User: The target is the ribosome association toxin RatA from Chloroflexota.

Target sequence: MYTLQYERVIQAPPDVVWAVISDVERYAEYAPNLSKAVKTSDSTTPTRTCWDTDGRSWNEACVMWEEGEGYAYLVDTTPGDYPYPVTQLKGTWTMQPRQDGVLVTMRFDMTFKYPVPIAWLLFRLGARGFYKTIAELMDNWEAEMLKRARLRRAA

Starting minibinder: VNEDDLTPDQLLAYRLHGNPEGMEARLSFGIMVKLGQIADVLLAPDDAPGALTLPEKLAKAAEIAKEMAEYVQKVFDDAAEMERRIREAAQ

In silico complex, binder last:
Amino acid sequence: MYTLQYERVIQAPPDVVWAVISDVERYAEYAPNLSKAVKTSDSTTPTRTCWDTDGRSWNEACVMWEEGEGYAYLVDTTPGDYPYPVTQLKGTWTMQPRQDGVLVTMRFDMTFKYPVPIAWLLFRLGARGFYKTIAELMDNWEAEMLKRARLRRAA
Amino acid sequence: VNEDDLTPDQLLAYRLHGNPEGMEARLSFGIMVKLGQIADVLLAPDDAPGALTLPEKLAKAAEIAKEMAEYVQKVFDDAAEMERRIREAAQ
Repeated sequence: MYTLQYERVIQAPPDVVWAVISDVERYAEYAPNLSKAVKTSDSTTPTRTCWDTDGRSWNEACVMWEEGEGYAYLVDTTPGDYPYPVTQLKGTWTMQPRQDGVLVTMRFDMTFKYPVPIAWLLFRLGARGFYKTIAELMDNWEAEMLKRARLRRAA
Repeated sequence: VNEDDLTPDQLLAYRLHGNPEGMEARLSFGIMVKLGQIADVLLAPDDAPGALTLPEKLAKAAEIAKEMAEYVQKVFDDAAEMERRIREAAQ
């Protein structure tokens, strides 16, 4: 089991922060590794399909949703054509209002297809890509949050 | 208003390739995928019907390694093209 986490304090009103991070249908507009994310079901277990910028695709299910607090998606790694060498991948996005802003946290929990040392090498490579992707995603999210806050004040 | 000076193509290029982090992330994930494919071939069980011999496994792994090298070149080519477009549009 491997874990990656990234967090940032964002200087925007909590309701604006939540409005942006919870708009999961627009997630690919902010995440630089994705070209598209499409809701495929809105049943009691909402699902979506994601495509990376190289055209690889996979399905995810929303396994936790706490309005104004966070949500989690579990990647379906069971299809034989699942492209990444992981057997478990869960992403968790949370926000916590604080006195110095809103703390936004992204956490990924993963298990690799192969044992150590192969798993460790794949993790080190994936972690490099993860932190770069998440930092840019946070930049894009923050920019939208600040834009909405500014426009709301001007209205 | 000034943020709206970029065309949709410029915004996409900046998002994907405007800084080294985007290109590096794409490479990291894509190389990880190719390494996983190589591991699948090399570590496949020997006792199934249609199992590859060691020479066949090595040939298949070499083919995937060549695809990985071509993929890396494509990522660099894409980044160079987007950098050129951004510079031309900024002039």

All structures and binding effects here are predictions from scoring modelled interfaces, not measurements.

What does L16T+G36I do? In the binder's first helix, L16 rests against target T53, and the G36 backbone hydrogen bonds to target Y114.

Expert: This mutant is far inferior to the starting design by the score. It has no reliable placement on RatA, so its contacts are unknown. Isoleucine may crowd the Y114 loop where glycine allows a close approach, but neither change is tested alone.

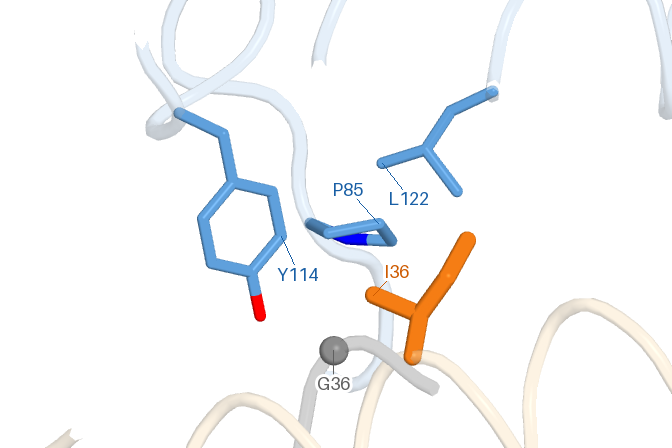
G36I beside target P85, Y114 and L122, with the old residue gray, the new one orange and the target's residues blue. These views use one predicted model apiece and draw its polar contacts as dashes; only those that persist from model to model count as bonds in the text.

User: What about S28T+G36M? Binder S28 grazes target L125, R128 and G129, while G36 bonds to Y114.

Expert: It is predicted to bind much more weakly than the start, and no dependable complex emerges. Methionine is more flexible than isoleucine, yet may still need too much room.

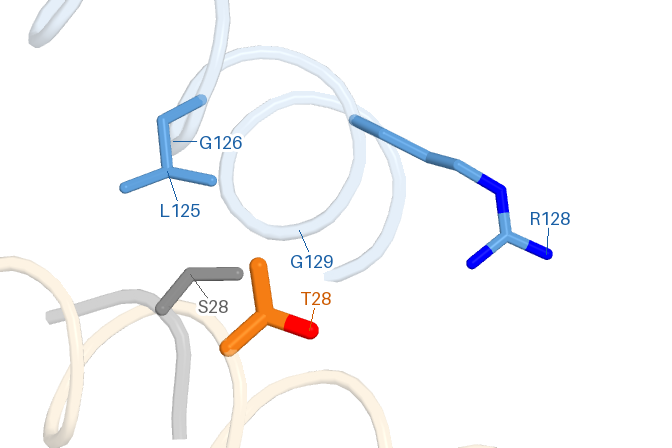
S28T near target L125, G126, R128 and G129.

User: And R26F+M32A? Binder R26 forms a salt bridge with target D54, and M32 nestles among target Y84, P85, L122 and L125.

Expert: The pair is expected to reduce affinity sharply, and the binding geometry is uncertain. Phenylalanine cannot supply the charge and alanine cannot fill methionine's space, so either loss could be responsible.

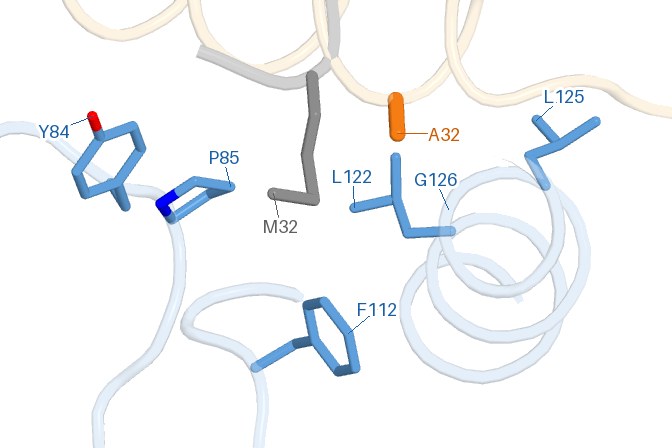
M32A among target Y84, P85, L122 and L125.

User: How does I31L+G36V fare? Binder I31 leans on target L125, and G36 meets Y114.

Expert: It is a far poorer predicted binder than the start, with no trustworthy docking. Since I31L is conservative, suspicion falls on the branched side chain replacing glycine.

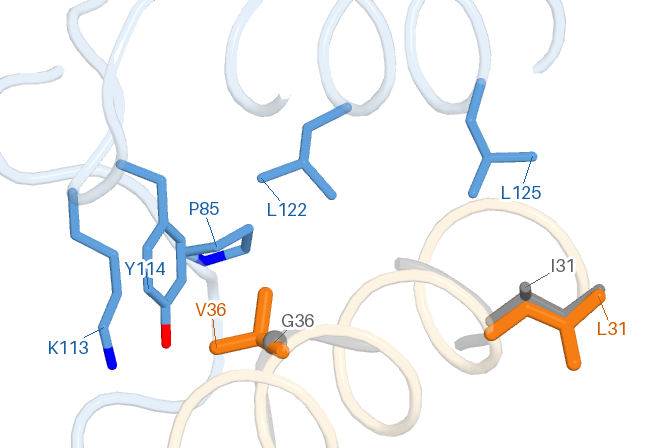
I31L+G36V near target P85, Y114, L122 and L125.

User: What happens with R26W+F29W+G30E? Binder R26 pairs with target D54, F29 contacts N33, Y84, G129 and F130, and G30 skims R56.

Expert: By the score, it is far inferior to the start, and its placement is unresolved. Two bulky tryptophans and the loss of arginine's charge may be more than this surface accommodates.

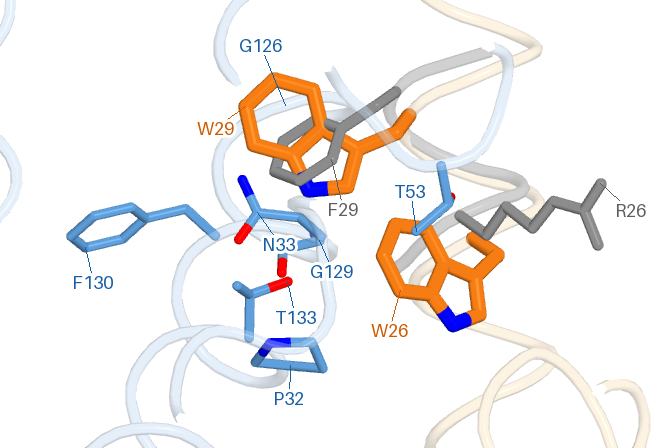
R26W+F29W near target P32, N33, T53, G129 and F130.

User: What of E24M+R26E? Binder E24 makes salt bridges with target R128 and K132, as R26 does with D54.

Expert: Predicted binding is much weaker than at the start. There is no reliable structure to inspect, but methionine cannot form salt bridges, and glutamate at 26 might repel D54.

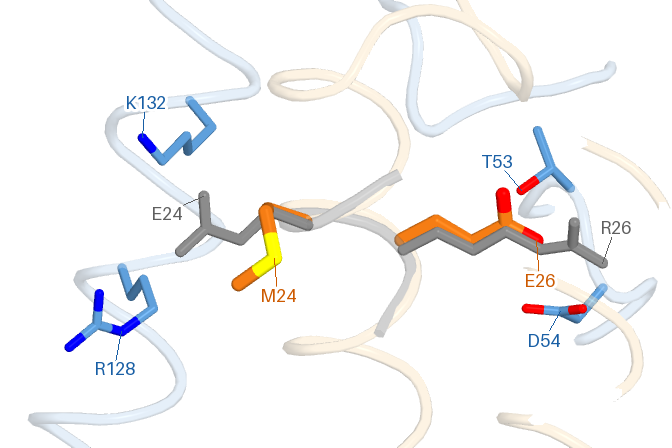
E24M+R26E, laid onto the starting design's pose, near target T53, D54, R128 and K132.

User: And R26Q+G36A, at the binder positions that meet target D54 and Y114?

Expert: A large reduction in affinity is expected, again without a settled binding mode. Even a methyl group at 36 may be too much, or the missing charge at 26 may suffice.

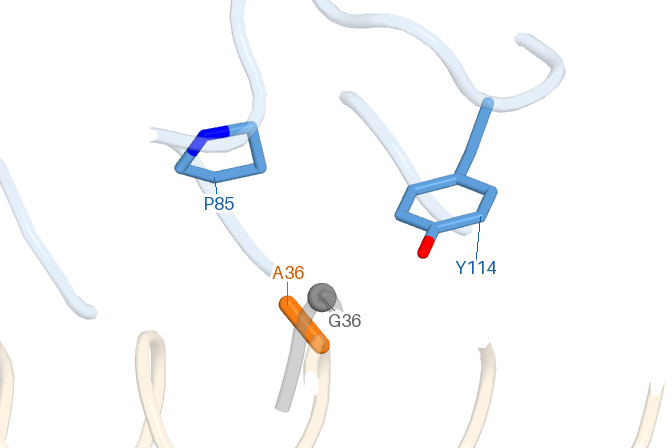
G36A beside target P85 and Y114.

User: What does V33T+D40Y do? Binder V33 sits against target R56 and Y84, while D40 forms a salt bridge with K113 and hydrogen bonds to Y114.

Expert: This is a much poorer predicted binder, so the start remains the best design so far. Its contacts cannot be assigned. A hydroxyl beside the Y84 ring or the loss of K113's acidic partner could each be costly.

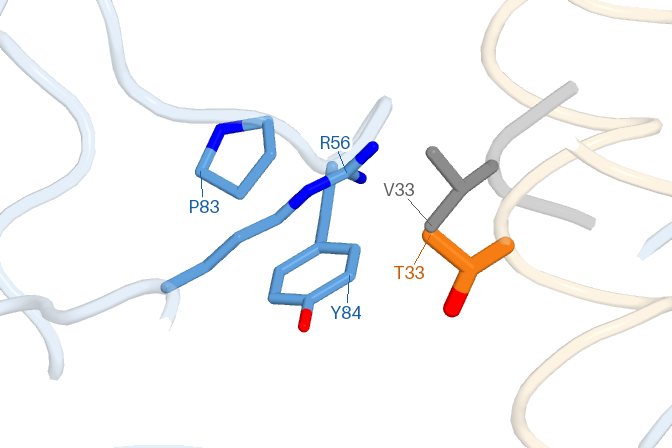
V33T beside target R56, P83 and Y84.

User: How about E24Q+A39L? Binder E24 pairs with target R128 and K132, and A39 touches Y114.

Expert: It is predicted to bind more tightly and becomes the best design so far, carrying both changes forward. Q24 gives up the salt bridges, while L39 keeps Y114 and reaches target I118. Binder V33 gains target P83, although M32 loses Y84 and D40 loses its backbone bond to Y114. Leucine's wider nonpolar coverage plausibly outweighs those losses, though its effect is not isolated.

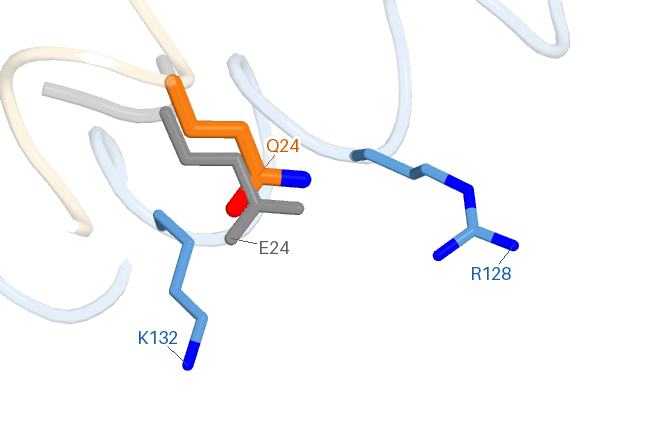
E24Q near target R128 and K132.

User: From there, what does E21S+L35I+D40P do? Binder E21 touches target K132, L35 brushes L122 and L125, and D40 bonds to K113 and Y114.

Expert: The mutant is inferior by the score. S21 adds a hydrogen bond to target E136, and I35 settles against L122, which binder M32 loses. P40 touches Y114 but makes neither of aspartate's bonds. That loss, along with proline's tendency to disrupt helices, is a likely cause.

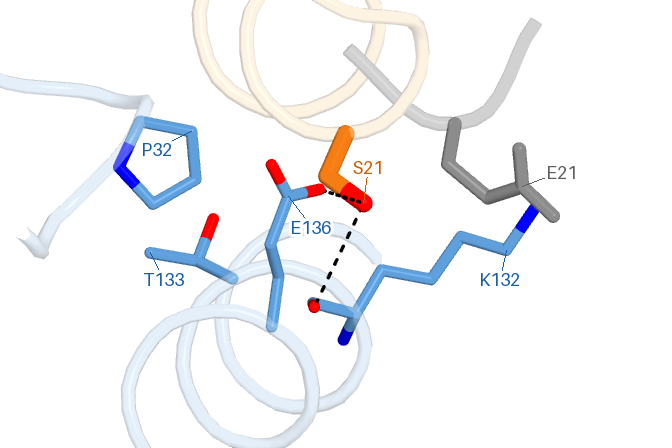
E21S near target P32, K132, T133 and E136.

User: And L12V+A25T? Binder L12 has no consistent partner, and A25 lies against target G129.

Expert: Predicted affinity is essentially unchanged, so neither is kept. V12 stays out of contact and T25 meets target N33 instead of G129. Binder L35 gains target L122 while S28 loses L125, exchanges that may cancel.

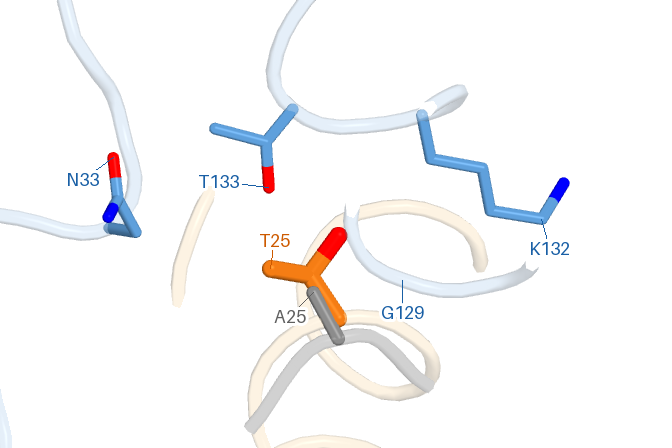
A25T near target N33, G129, K132 and T133.

User: What about E21L+D40N, where binder E21 touches target K132 and D40 bonds to K113 and Y114?

Expert: It is predicted to bind more weakly than the best design so far. L21 still touches K132, and N40 hydrogen bonds to both K113 and Y114, but the salt bridge is gone. Because asparagine is nearly aspartate's shape, this suggests that the charge itself matters.

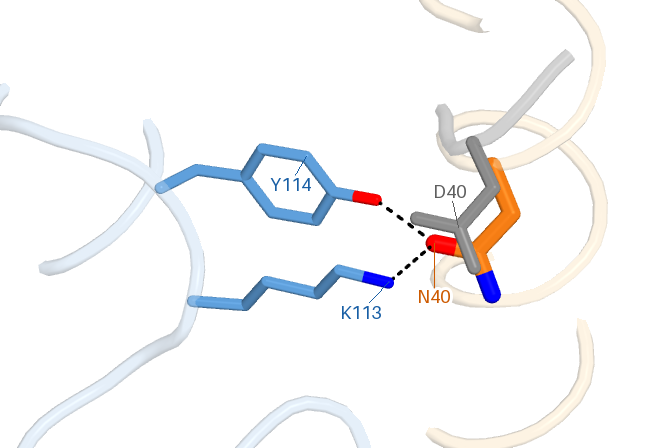
D40N beside target K113 and Y114.

User: How does S28Q+F29Q fare? Binder S28 now rests on target L125, and F29 on N33, G129 and F130.

Expert: The pair is expected to enhance affinity, and both changes join the best design so far. Q28 lies along target G126 and G129 and hydrogen bonds to the backbone of G126 and F130. Q29 hydrogen bonds to target N33 and touches Y84. Nearby, binder E21 shifts from target K132 to E136, and A25 from G129 to N33. The glycines leave the target helix's backbone accessible, which probably suits a long side chain with an amide tip.

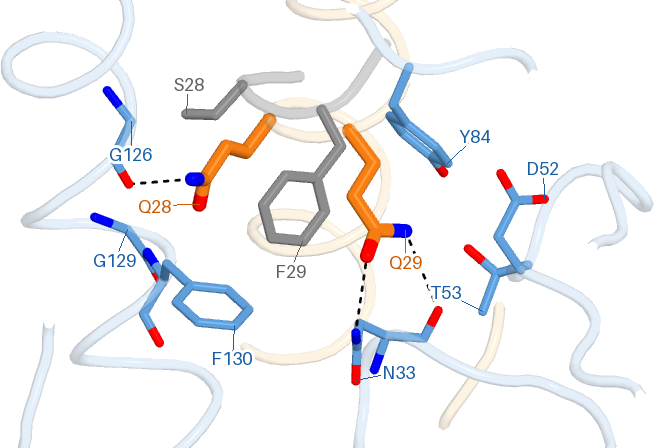
S28Q+F29Q among target N33, Y84, G126, G129 and F130.

User: What happens with P20R+E21S+Y71H? Binder P20 has no regular partner, E21 sits by target E136, and Y71, on the second helix, touches and hydrogen bonds to target D54.

Expert: This mutant is superior by the score and becomes the best design so far. R20 makes no lasting contact, S21 touches E136, and H71 preserves the D54 interactions. Binder H17 gains a hydrogen bond to E136 and Q29 one to target T53, while binder L16 and Q24 lose some packing. Removing a negative charge beside E136 may help, although the credit cannot be divided. E21S also appears in the earlier mutant with D40P, which adds to the suspicion of proline there.

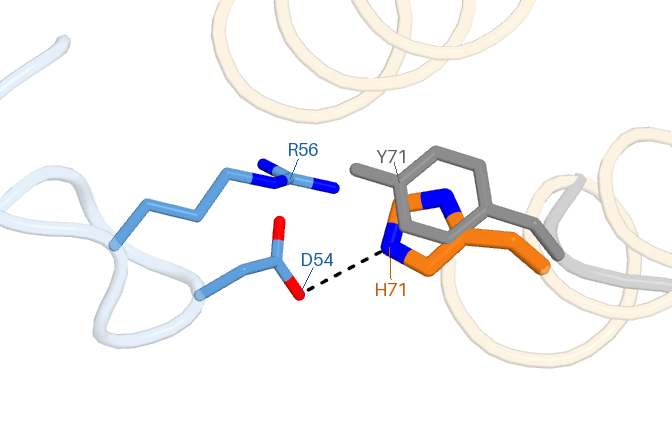
Y71H beside target D54 and R56.

User: And N2D+G18K+Q24E? Binder N2, in a loop, grazes target R150, G18 has no regular partner, and Q24 brushes K132.

Expert: It is about level by the score and is not adopted. D2 skims target K147, K18 stays free, and E24 regains a salt bridge with K132, while binder H71 loses its hydrogen bond to D54. The salt bridge at 24 seems dispensable.

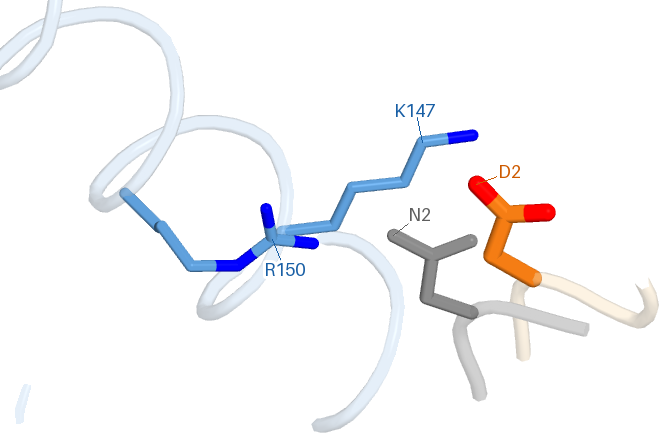
N2D near target K147 and R150.

User: What does Q29R+G30A do? Binder Q29 touches target N33 and Y84 and hydrogen bonds to T53, while G30 just reaches R56.

Expert: It is a far poorer predicted binder than the best design so far. R29 forms salt bridges with target D52 and D54 but lies near the positive R56, and A30 has no consistent contact. Binder H17 and S21 lose target E136, and A25 loses N33. Repulsion or added bulk may shift the helix, costing more than the new salt bridges return.

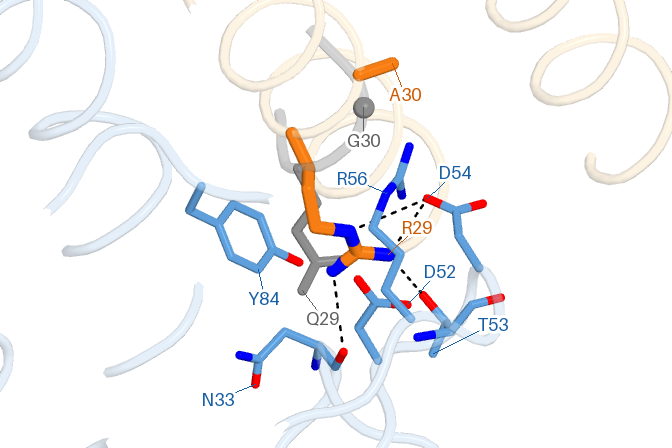
Q29R+G30A among target N33, D52, T53, D54, R56 and Y84.

User: How about H17N+S21L+G22V? Binder H17 hydrogen bonds to target E136, S21 touches it too, and G22 grazes P32.

Expert: Expected affinity stays about the same, and the changes are left behind. N17 loses E136, L21 keeps it, and V22 rests against P32, while binder H71 loses its hydrogen bond to D54. Added nonpolar contact may offset the lost bonds.

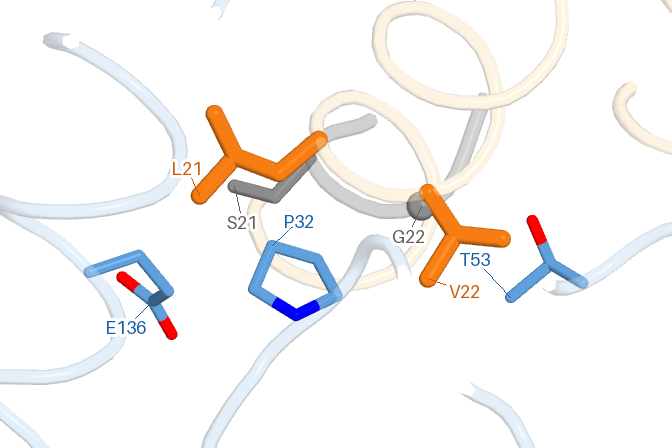
S21L+G22V near target P32, T53 and E136.

User: Which design is best overall, and what does this target want from a binder?

Expert: The best carries P20R+E21S+E24Q+S28Q+F29Q+A39L+Y71H. It is far superior to the start by the score, with a confidently modelled interface.

Final sequence: VNEDDLTPDQLLAYRLHGNRSGMQARLQQGIMVKLGQILDVLLAPDDAPGALTLPEKLAKAAEIAKEMAEHVQKVFDDAAEMERRIREAAQ

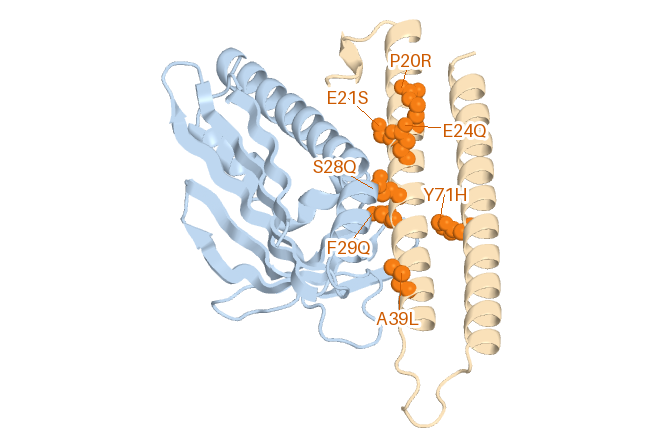
The final complex, with the target pale blue, the binder pale orange and side chains that differ from the start as orange spheres.

The predictions favor an interface carried by the binder's first helix. Nonpolar M32, V33, L35, L39 and L43 cover target P83, Y84, P85, Y114, I118 and L122. Glutamines at 28 and 29 offer hydrogen bonds to the target's G126 backbone and T53. A positive residue at 26 pairs with target D54, supported by H71 from the second helix, and an acid at 40 pairs with target K113. Glycine at 36 lets the backbone approach Y114, and a neutral residue at 21 appears to suit target E136. Position 24 seems to accept glutamine or glutamate.

The predictions disfavor enlarging G36, removing the charges at 26 or 40, shrinking M32 and putting arginine at 29. Each of these cautions is an inference from mutants that combine several changes.